The starting design is a 78-residue minibinder that lays two helices against a mostly helical face of its target, an ArnR1-like winged helix-turn-helix domain-containing protein from a Nitrososphaerota archaeon. Nothing here was measured: structures and outcomes alike are computed predictions.

Target sequence: MTAVVVAKNLVGRGNRGYLEIIQTILSVCTEGVLKTHVMFKCNLNSSQVQQYLEYLVDRGLLEKERKAYSSKTSYLTSERGRRYMRAYKEVVEMLRDRKDVSFASPVL

Starting binder sequence: SSEREEARFRMALARLQEMEDDLFDSILRERARIRSAPGMSEEERRRKKRRLEKLMREMDRVIAEEFRAYLALRRARS

Co-folded model of the target and the binder:
């Protein structure tokens, strides 16, 4: 399977890059949320979200939580994930010009 | 063998993650230089912004390959 085919399956039709999607997931998860909340906020289907969440947990950017009285898993952005997310947002703001931010993802 | 293929994907993933970490550090350093230079010329600022853009594009490319390697590793282990 080529990286191009995997990329299309993971980013969908919005022309969002991997960095934008990852940063959005990390932002959504700053207070611990369920998979379905991530699906809604990030406009991703269940399969896409599951693959991102598993990847980000394995990379140490998200942590799994199981709360008392619930069988459902929450996802919380780790300290490393917060540093990653904040650095990304600051770089995007530095690159923001009223015109010409030319990037693979639409909002960098 | 399947074990050799798994080891190859594991090594590829580790290398890609190291490249991502190096790119991230480079991005942070360039960000810091732009933030800490109030007297920077407009030409120099444009040059540093172009370098940041290139680093961000390369990081997105590396992450795409990380996903490929990550998914291949999961299949090899399943």
């Amino acid at each position: 399977m080529t990286a191009v085919v995997v990329a299309k399956n993971l980013v969908g039709r919005g022309n969002r890059g991997y960095l934008e999607i990852i940063q959005t997931i990390l932002s959504v998860c700053t207070e611990g949320v369920l998979k379905t909340h991530v699906m809604f906020k990030c406009n991703l289907n269940s399969s896409q979200v599951q693959q991102y969440l598993e990847y980000l947990v394995d990379r140490g950017l998200l942590e799994k939580e199981r709360k008392a009285y619930s069988s459902k898993t929450s996802y919380l952005t780790s300290e490393r994930g917060r540093r990653y997310m904040r650095a990304y947002k600051e770089v995007v703001e530095m690159l923001r010009d009223r015109k010409d931010v030319s990037f693979a993802s639409p909002v960098l | 063998s399947s074990e050799r293929e798994e080891a190859r994907f594991r090594m590829a993933l580790a290398r890609l993650q190291e490249m991502e970490d190096d790119l991230f550090d480079s991005i942070l350093r360039e960000r810091a230089r732009i933030r800490s230079a109030p007297g920077m010329s407009e030409e120099e600022r444009r040059r540093k912004k172009r370098r940041l853009e290139k680093l961000m594009r390369e990081m997105d490319r590396v992450i795409a390959e990380e996903f490929r390697a990550y998914l291949a590793l999961r299949r090899a282990r399943s």

On the binder's first helix, E20 and D21 form salt bridges with target R59, F24 rests on target Y84 and A87, and R31 and R35 pair with target E90. On the second, L52 and M56 cover target V91, D60 hydrogen-bonds to the backbone of target Y18 and L19, and F67 sits among target L10, Y18, Y52 and Y55. Each variant is compared with the parent sequence, meaning the best design so far.

If you make F67T in this binder, predicted binding goes down sharply. The phenylalanine ring lay against a leucine and three tyrosines of the target, and with threonine the binder can no longer be placed reliably. A short, polar side chain probably cannot fill this aromatic pocket.

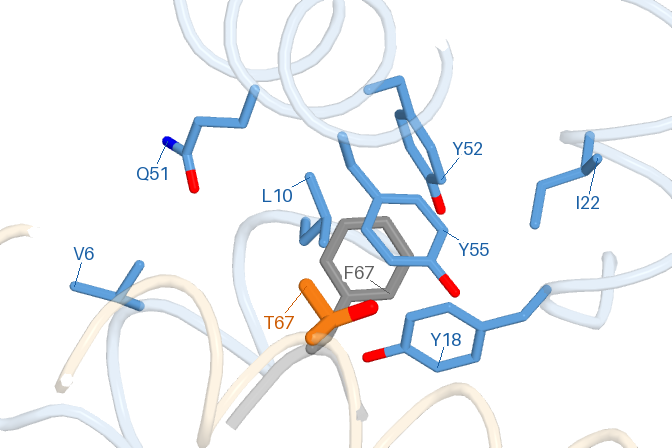
F67T, with the old side chain in gray, the new one in orange, and target residues including L10, Y18, Y52 and Y55 in blue. Throughout, dashed lines are the polar contacts of just the one model drawn; the text follows the consensus of the predictions, so the two can differ.

As I read the prediction, M56F is a loss for binding. The ring keeps methionine's contacts with target Y88 and V91 and adds V92, but binder Y70 loses its hydrogen bond to the backbone of target E54. A rigid ring may shift the helix where a flexible chain could adapt.

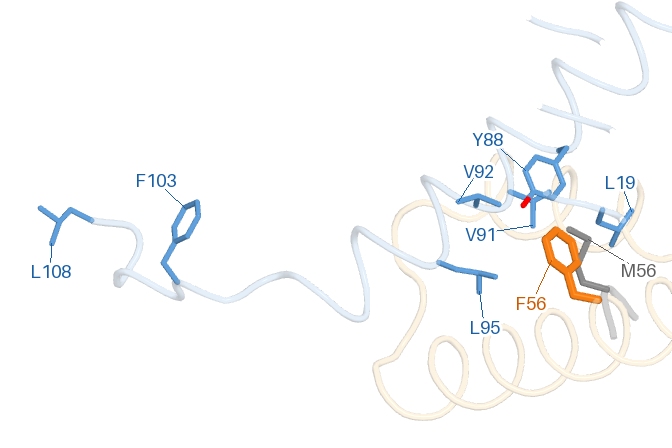
M56F beside target Y88, V91 and V92.

R31L, applied to this binder, yields a tighter predicted binder. Leucine gives up the salt bridge to target E90 but lies against E90, V91 and M94. This largely nonpolar patch seems to value hydrophobic cover above a charge pair. R31L enters the parent sequence.

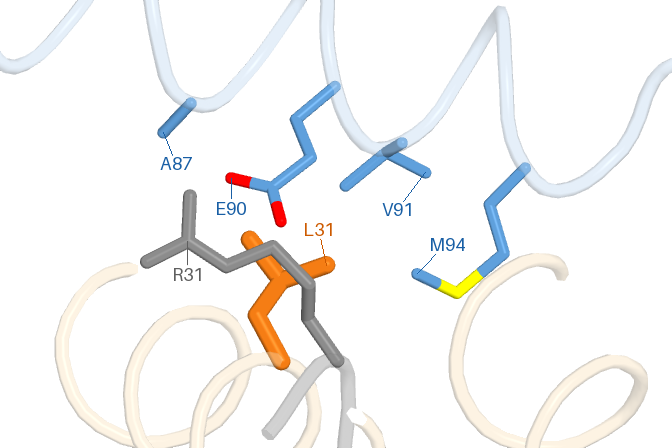
R31L with target A87, E90, V91 and M94.

Within the binder, A64V and F67Y together greatly decrease predicted affinity. Valine still touches target Y18, and tyrosine keeps the ring's contacts while adding a hydrogen bond to target Q51. Elsewhere, contacts with target G17, L19 and the E54 backbone are lost. The added bulk may displace the helix, though either mutation could be responsible.

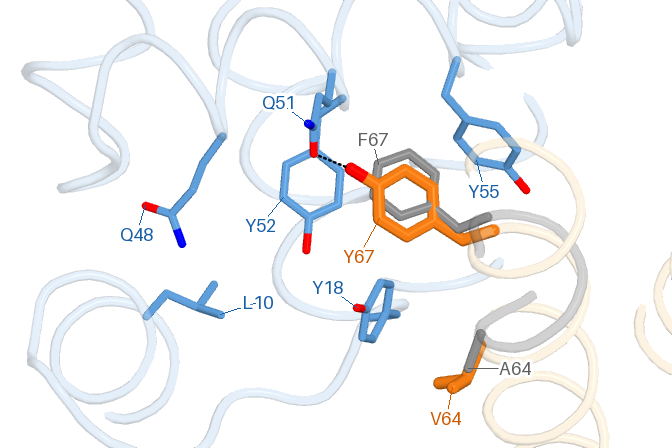
A64V and F67Y among target Y18, Q51, Y52 and Y55.

For this binder, F67L is predicted to be binding-neutral. Leucine holds on to target Y18 and Y55 while letting go of Q51 and Y52. Set beside threonine, this suggests that the pocket needs a sizeable hydrophobic group, which need not be aromatic. The parent sequence keeps F67.

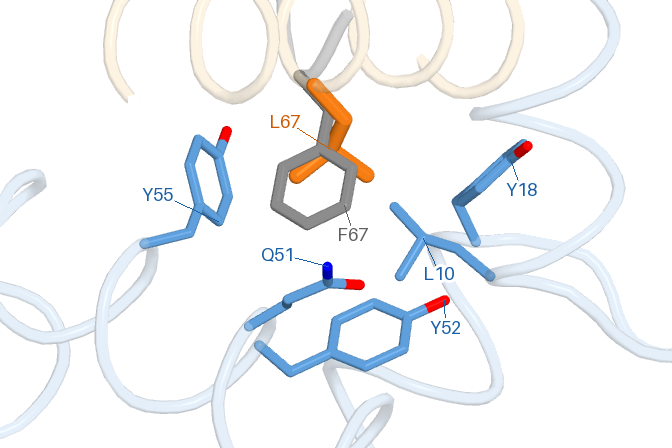
F67L among target Y18, Q51, Y52 and Y55.

If you make L31F and E53F, modelled binding stays put. F31 meets target E90, V91 and M94 just as leucine did, while binder position 53 trades target L95 for N9 and L10. The rings appear to be accommodated without net benefit, and neither is kept.

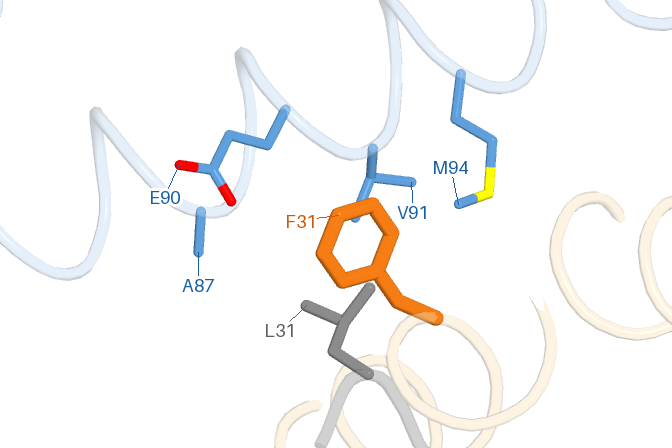
L31F beside target E90, V91 and M94.

The way I see it, Q17T with F67L is a non-event for predicted binding. Threonine takes over glutamine's contact with target R59, and leucine again touches target Y18 and Y55. This agrees with the result for F67L alone.

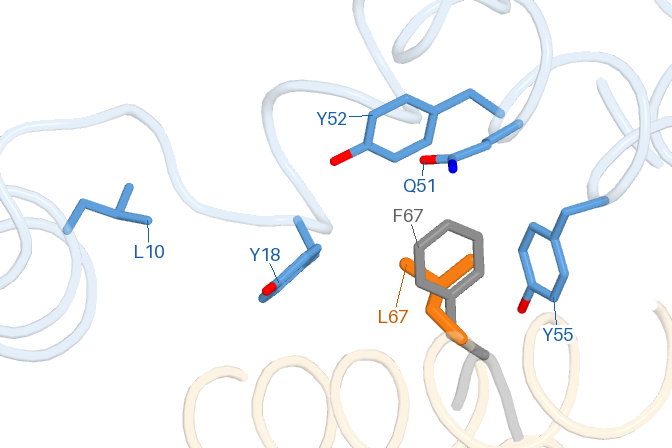
F67L with target L10, Y18, Q51, Y52 and Y55.

E20Y and L31V, applied together, yield a much looser predicted binder. Tyrosine still lies against target R59 but forfeits glutamate's salt bridge to it and the hydrogen bond to target Y84. The shorter valine reaches only M94 of leucine's three target partners. Both mutations plausibly cost something, and new contacts elsewhere do not make up for them.

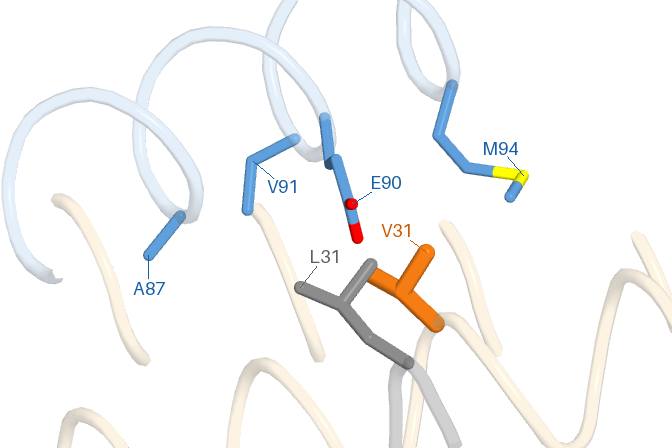
L31V near target E90, V91 and M94.

Within the binder, the Q17D and L31R changes decrease computed affinity. Aspartate drops glutamine's contact with target R59, and binder D21 loses its salt bridge to that arginine. R31 regains its pairing with target E90, but this undoes an earlier favorable mutation, which probably explains part of the decline.

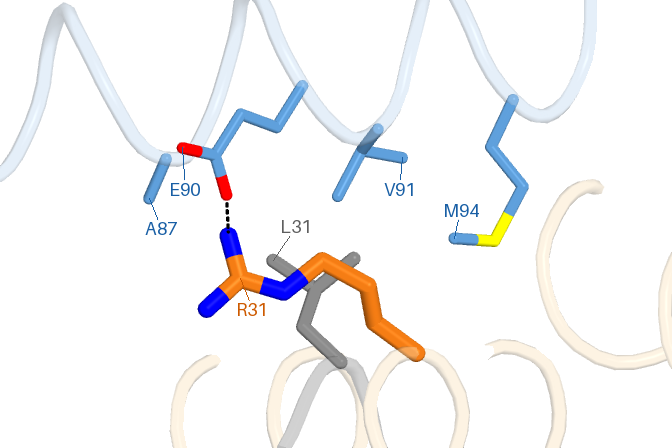
L31R with target A87, E90, V91 and M94.

For this binder, I34P with F67A severely hinders predicted binding. Isoleucine touched target M94 and phenylalanine filled the tyrosine pocket, whereas neither replacement keeps a lasting contact. Alanine is presumably too small, and proline, lacking a backbone amide hydrogen, may also disturb the first helix.

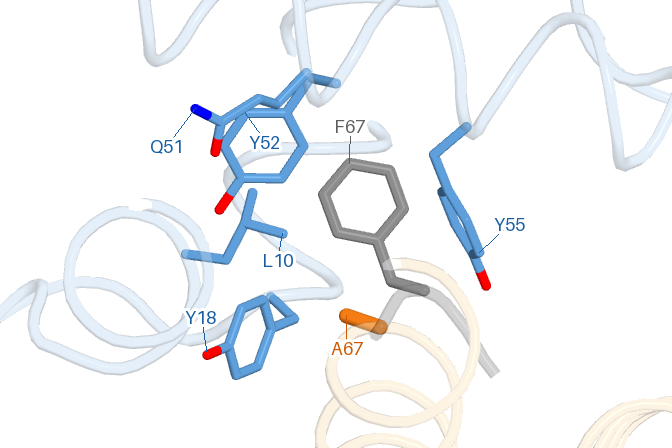
F67A among target Y18, Q51, Y52 and Y55.

If you make L28Q, binding is expected to stay about where it is. Leucine only grazes target R83 and A87, and glutamine grazes A87 alone. With so little contact, polarity here seems to matter little.

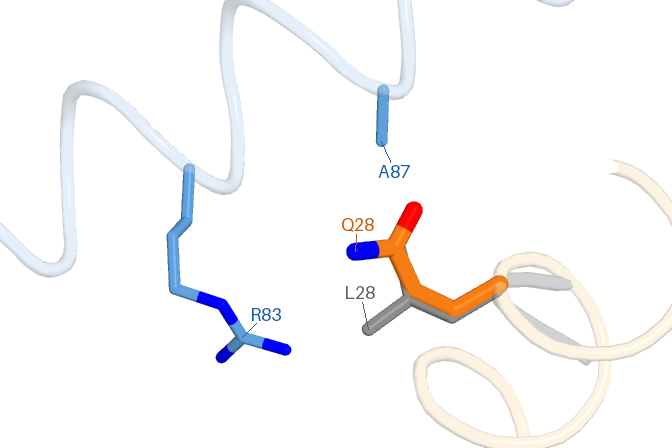
L28Q near target R83 and A87.

I read E20K with L52S as a loss for predicted binding. Lysine puts a positive charge near target R59, removing glutamate's salt bridge and its hydrogen bond to target Y84; binder D21 loses its bridge to R59 too. Serine touches target M94, which leucine only brushed. Charge repulsion is a likely cause, although the pair does not isolate it.

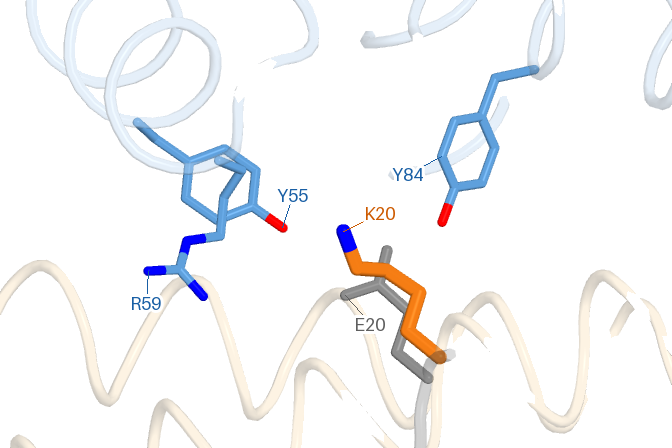
E20K near target Y55, R59 and Y84.

D60E and R74K, applied to this binder, yield a tighter binder in the model. Glutamate preserves the hydrogen bonds to the backbone of target Y18 and L19 and adds packing against Y18, while lysine preserves the salt bridge to target E54. Glutamate's extra methylene may improve the fit, but the credit belongs to the pair. Both join the parent sequence.

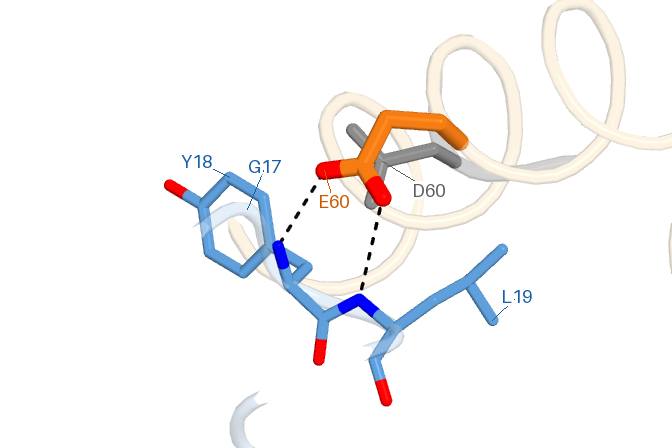
D60E beside target G17, Y18 and L19.

Within the binder, the L71I change leaves predicted affinity essentially unaltered. Both isomers rest against target Q51, so this contact appears indifferent to where the side chain branches. L71 stays.

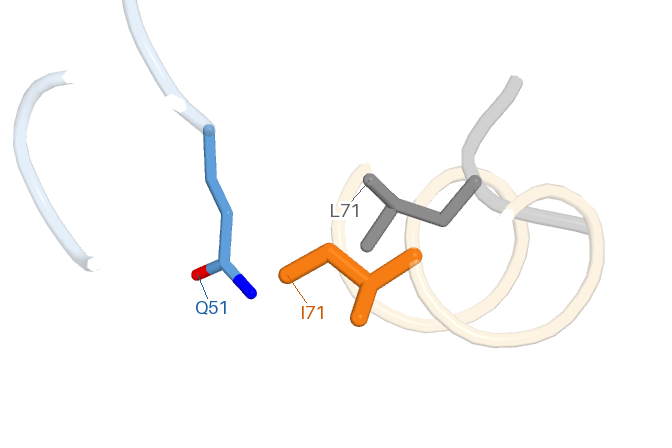
L71I beside target Q51.

For this binder, the combination of E53V, M59Q, A64S and F67W hinders modelled binding. Valine keeps target L95, serine keeps target Y18, and tryptophan has the same partners as phenylalanine. Glutamine still touches target L19 but replaces packing against Y84 with a hydrogen bond. These contacts do not readily explain the loss; crowding by tryptophan or burial of polar groups may contribute.

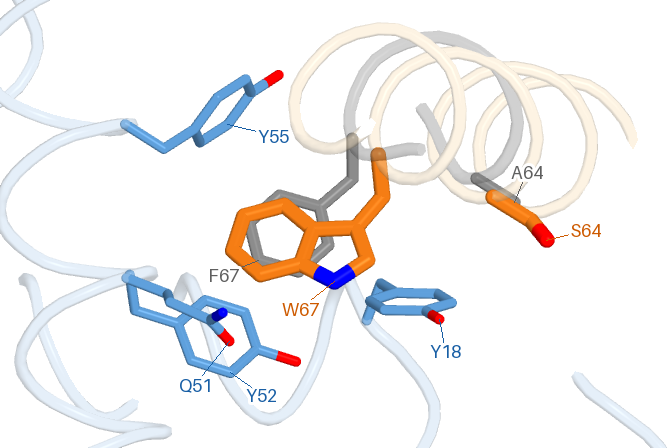
F67W and A64S among target Y18, Q51, Y52 and Y55.

If you make L71P, predicted binding goes down. Proline hardly reaches target Q51, and binder E66 and Y70 lose their hydrogen bonds to target Y55 and the E54 backbone, respectively. Since isoleucine is tolerated here, reduced packing and a distorted helix are reasonable explanations.

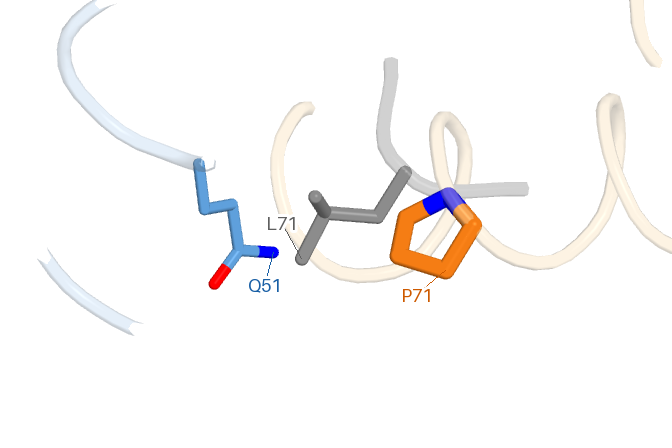
L71P beside target Q51.

As I read the prediction, the set L52M, I63T, R68N and Y70F is a gain for binding. Methionine settles against target V91, M94 and L95, which leucine only skimmed. Threonine keeps target L19 but leaves Y18, and asparagine brushes Y18 where arginine had no stable partner. Phenylalanine retains the ring's packing against target E54, Y55 and D58 without tyrosine's hydrogen bonds. Better cover by methionine is a plausible reason, though no mutation is tested alone. All four enter the parent sequence.

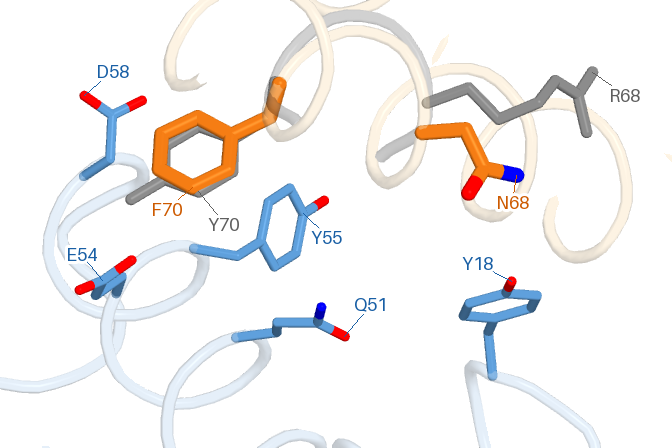
Y70F and R68N with target Y18, Q51, E54, Y55 and D58.

R57K, applied to this binder, yields a binder predicted to be on a par with the parent sequence. Arginine lightly touches target N9 and L10, and lysine lies more firmly against L10. The charge is unchanged and the extra contact seems to add little, so R57 stays.

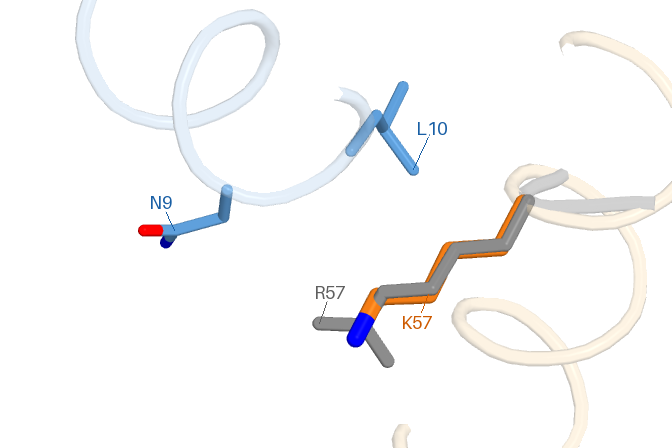
R57K near target N9 and L10.

Within the binder, L31K and F67W together sharply decrease predicted affinity. Lysine forms a salt bridge with target E90 but abandons leucine's packing against E90 and V91, echoing the weaker showing of arginine here. Tryptophan keeps the pocket contacts yet may be too large. Their shares of the loss cannot be separated.

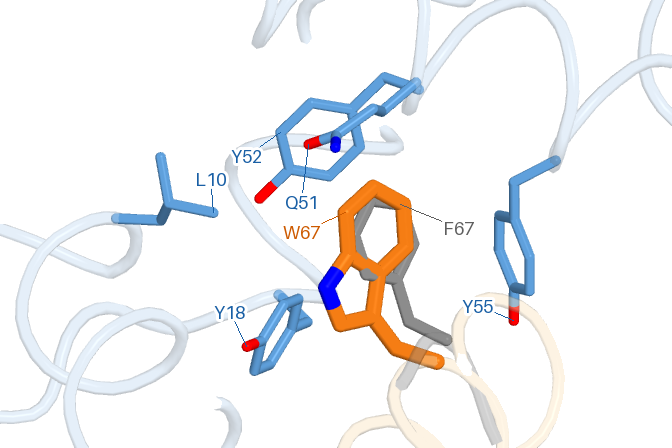
F67W among target L10, Y18, Q51, Y52 and Y55.

The best design carries R31L, L52M, D60E, I63T, R68N, Y70F and R74K. Its interface is modelled with confidence, and it is predicted to bind far better than the starting design.

Final binder sequence: SSEREEARFRMALARLQEMEDDLFDSILRELARIRSAPGMSEEERRRKKRRMEKLMREMERVTAEEFNAFLALKRARS

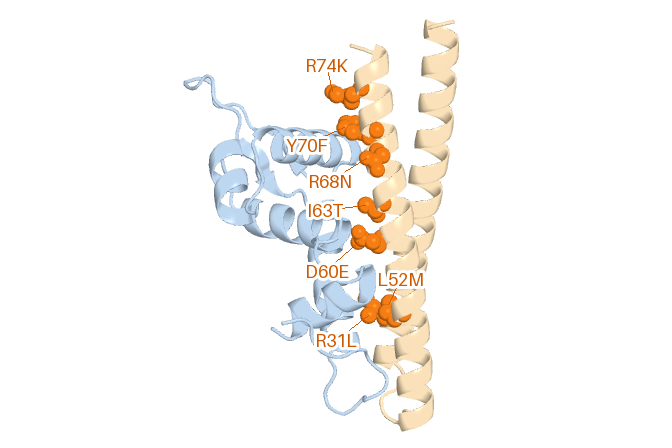
The whole final complex, with the target in pale blue, the binder in pale orange and the side chains that differ from the start as orange spheres.

Against this target, the predictions favor phenylalanine or leucine at binder position 67, between target Y18 and Y55. They favor leucine over arginine at position 31, even with target E90 on offer as a charge partner. The nonpolar surface around target Y88, V91, M94 and L95 is further covered by binder I34, M52 and M56, with methionine preferred to phenylalanine at 56. Binder F24 and M59 cover target Y84, and binder F70 lies along target E54, Y55 and D58. The favored polar anchors are acidic: binder E20, D21 and E66 around target R59, and binder E60 on the backbone of target Y18 and L19.

The predictions argue against a small side chain at binder position 67 and against proline in the contacting helices. They also caution against tyrosine or tryptophan at 67, valine or lysine at 31, and removing the acid at 20, though those mutations appear only in combinations. Overall they favor hydrophobic side chains sized to their sites with the acidic anchors intact, and an added hydrogen bond or salt bridge is no guarantee of a predicted gain.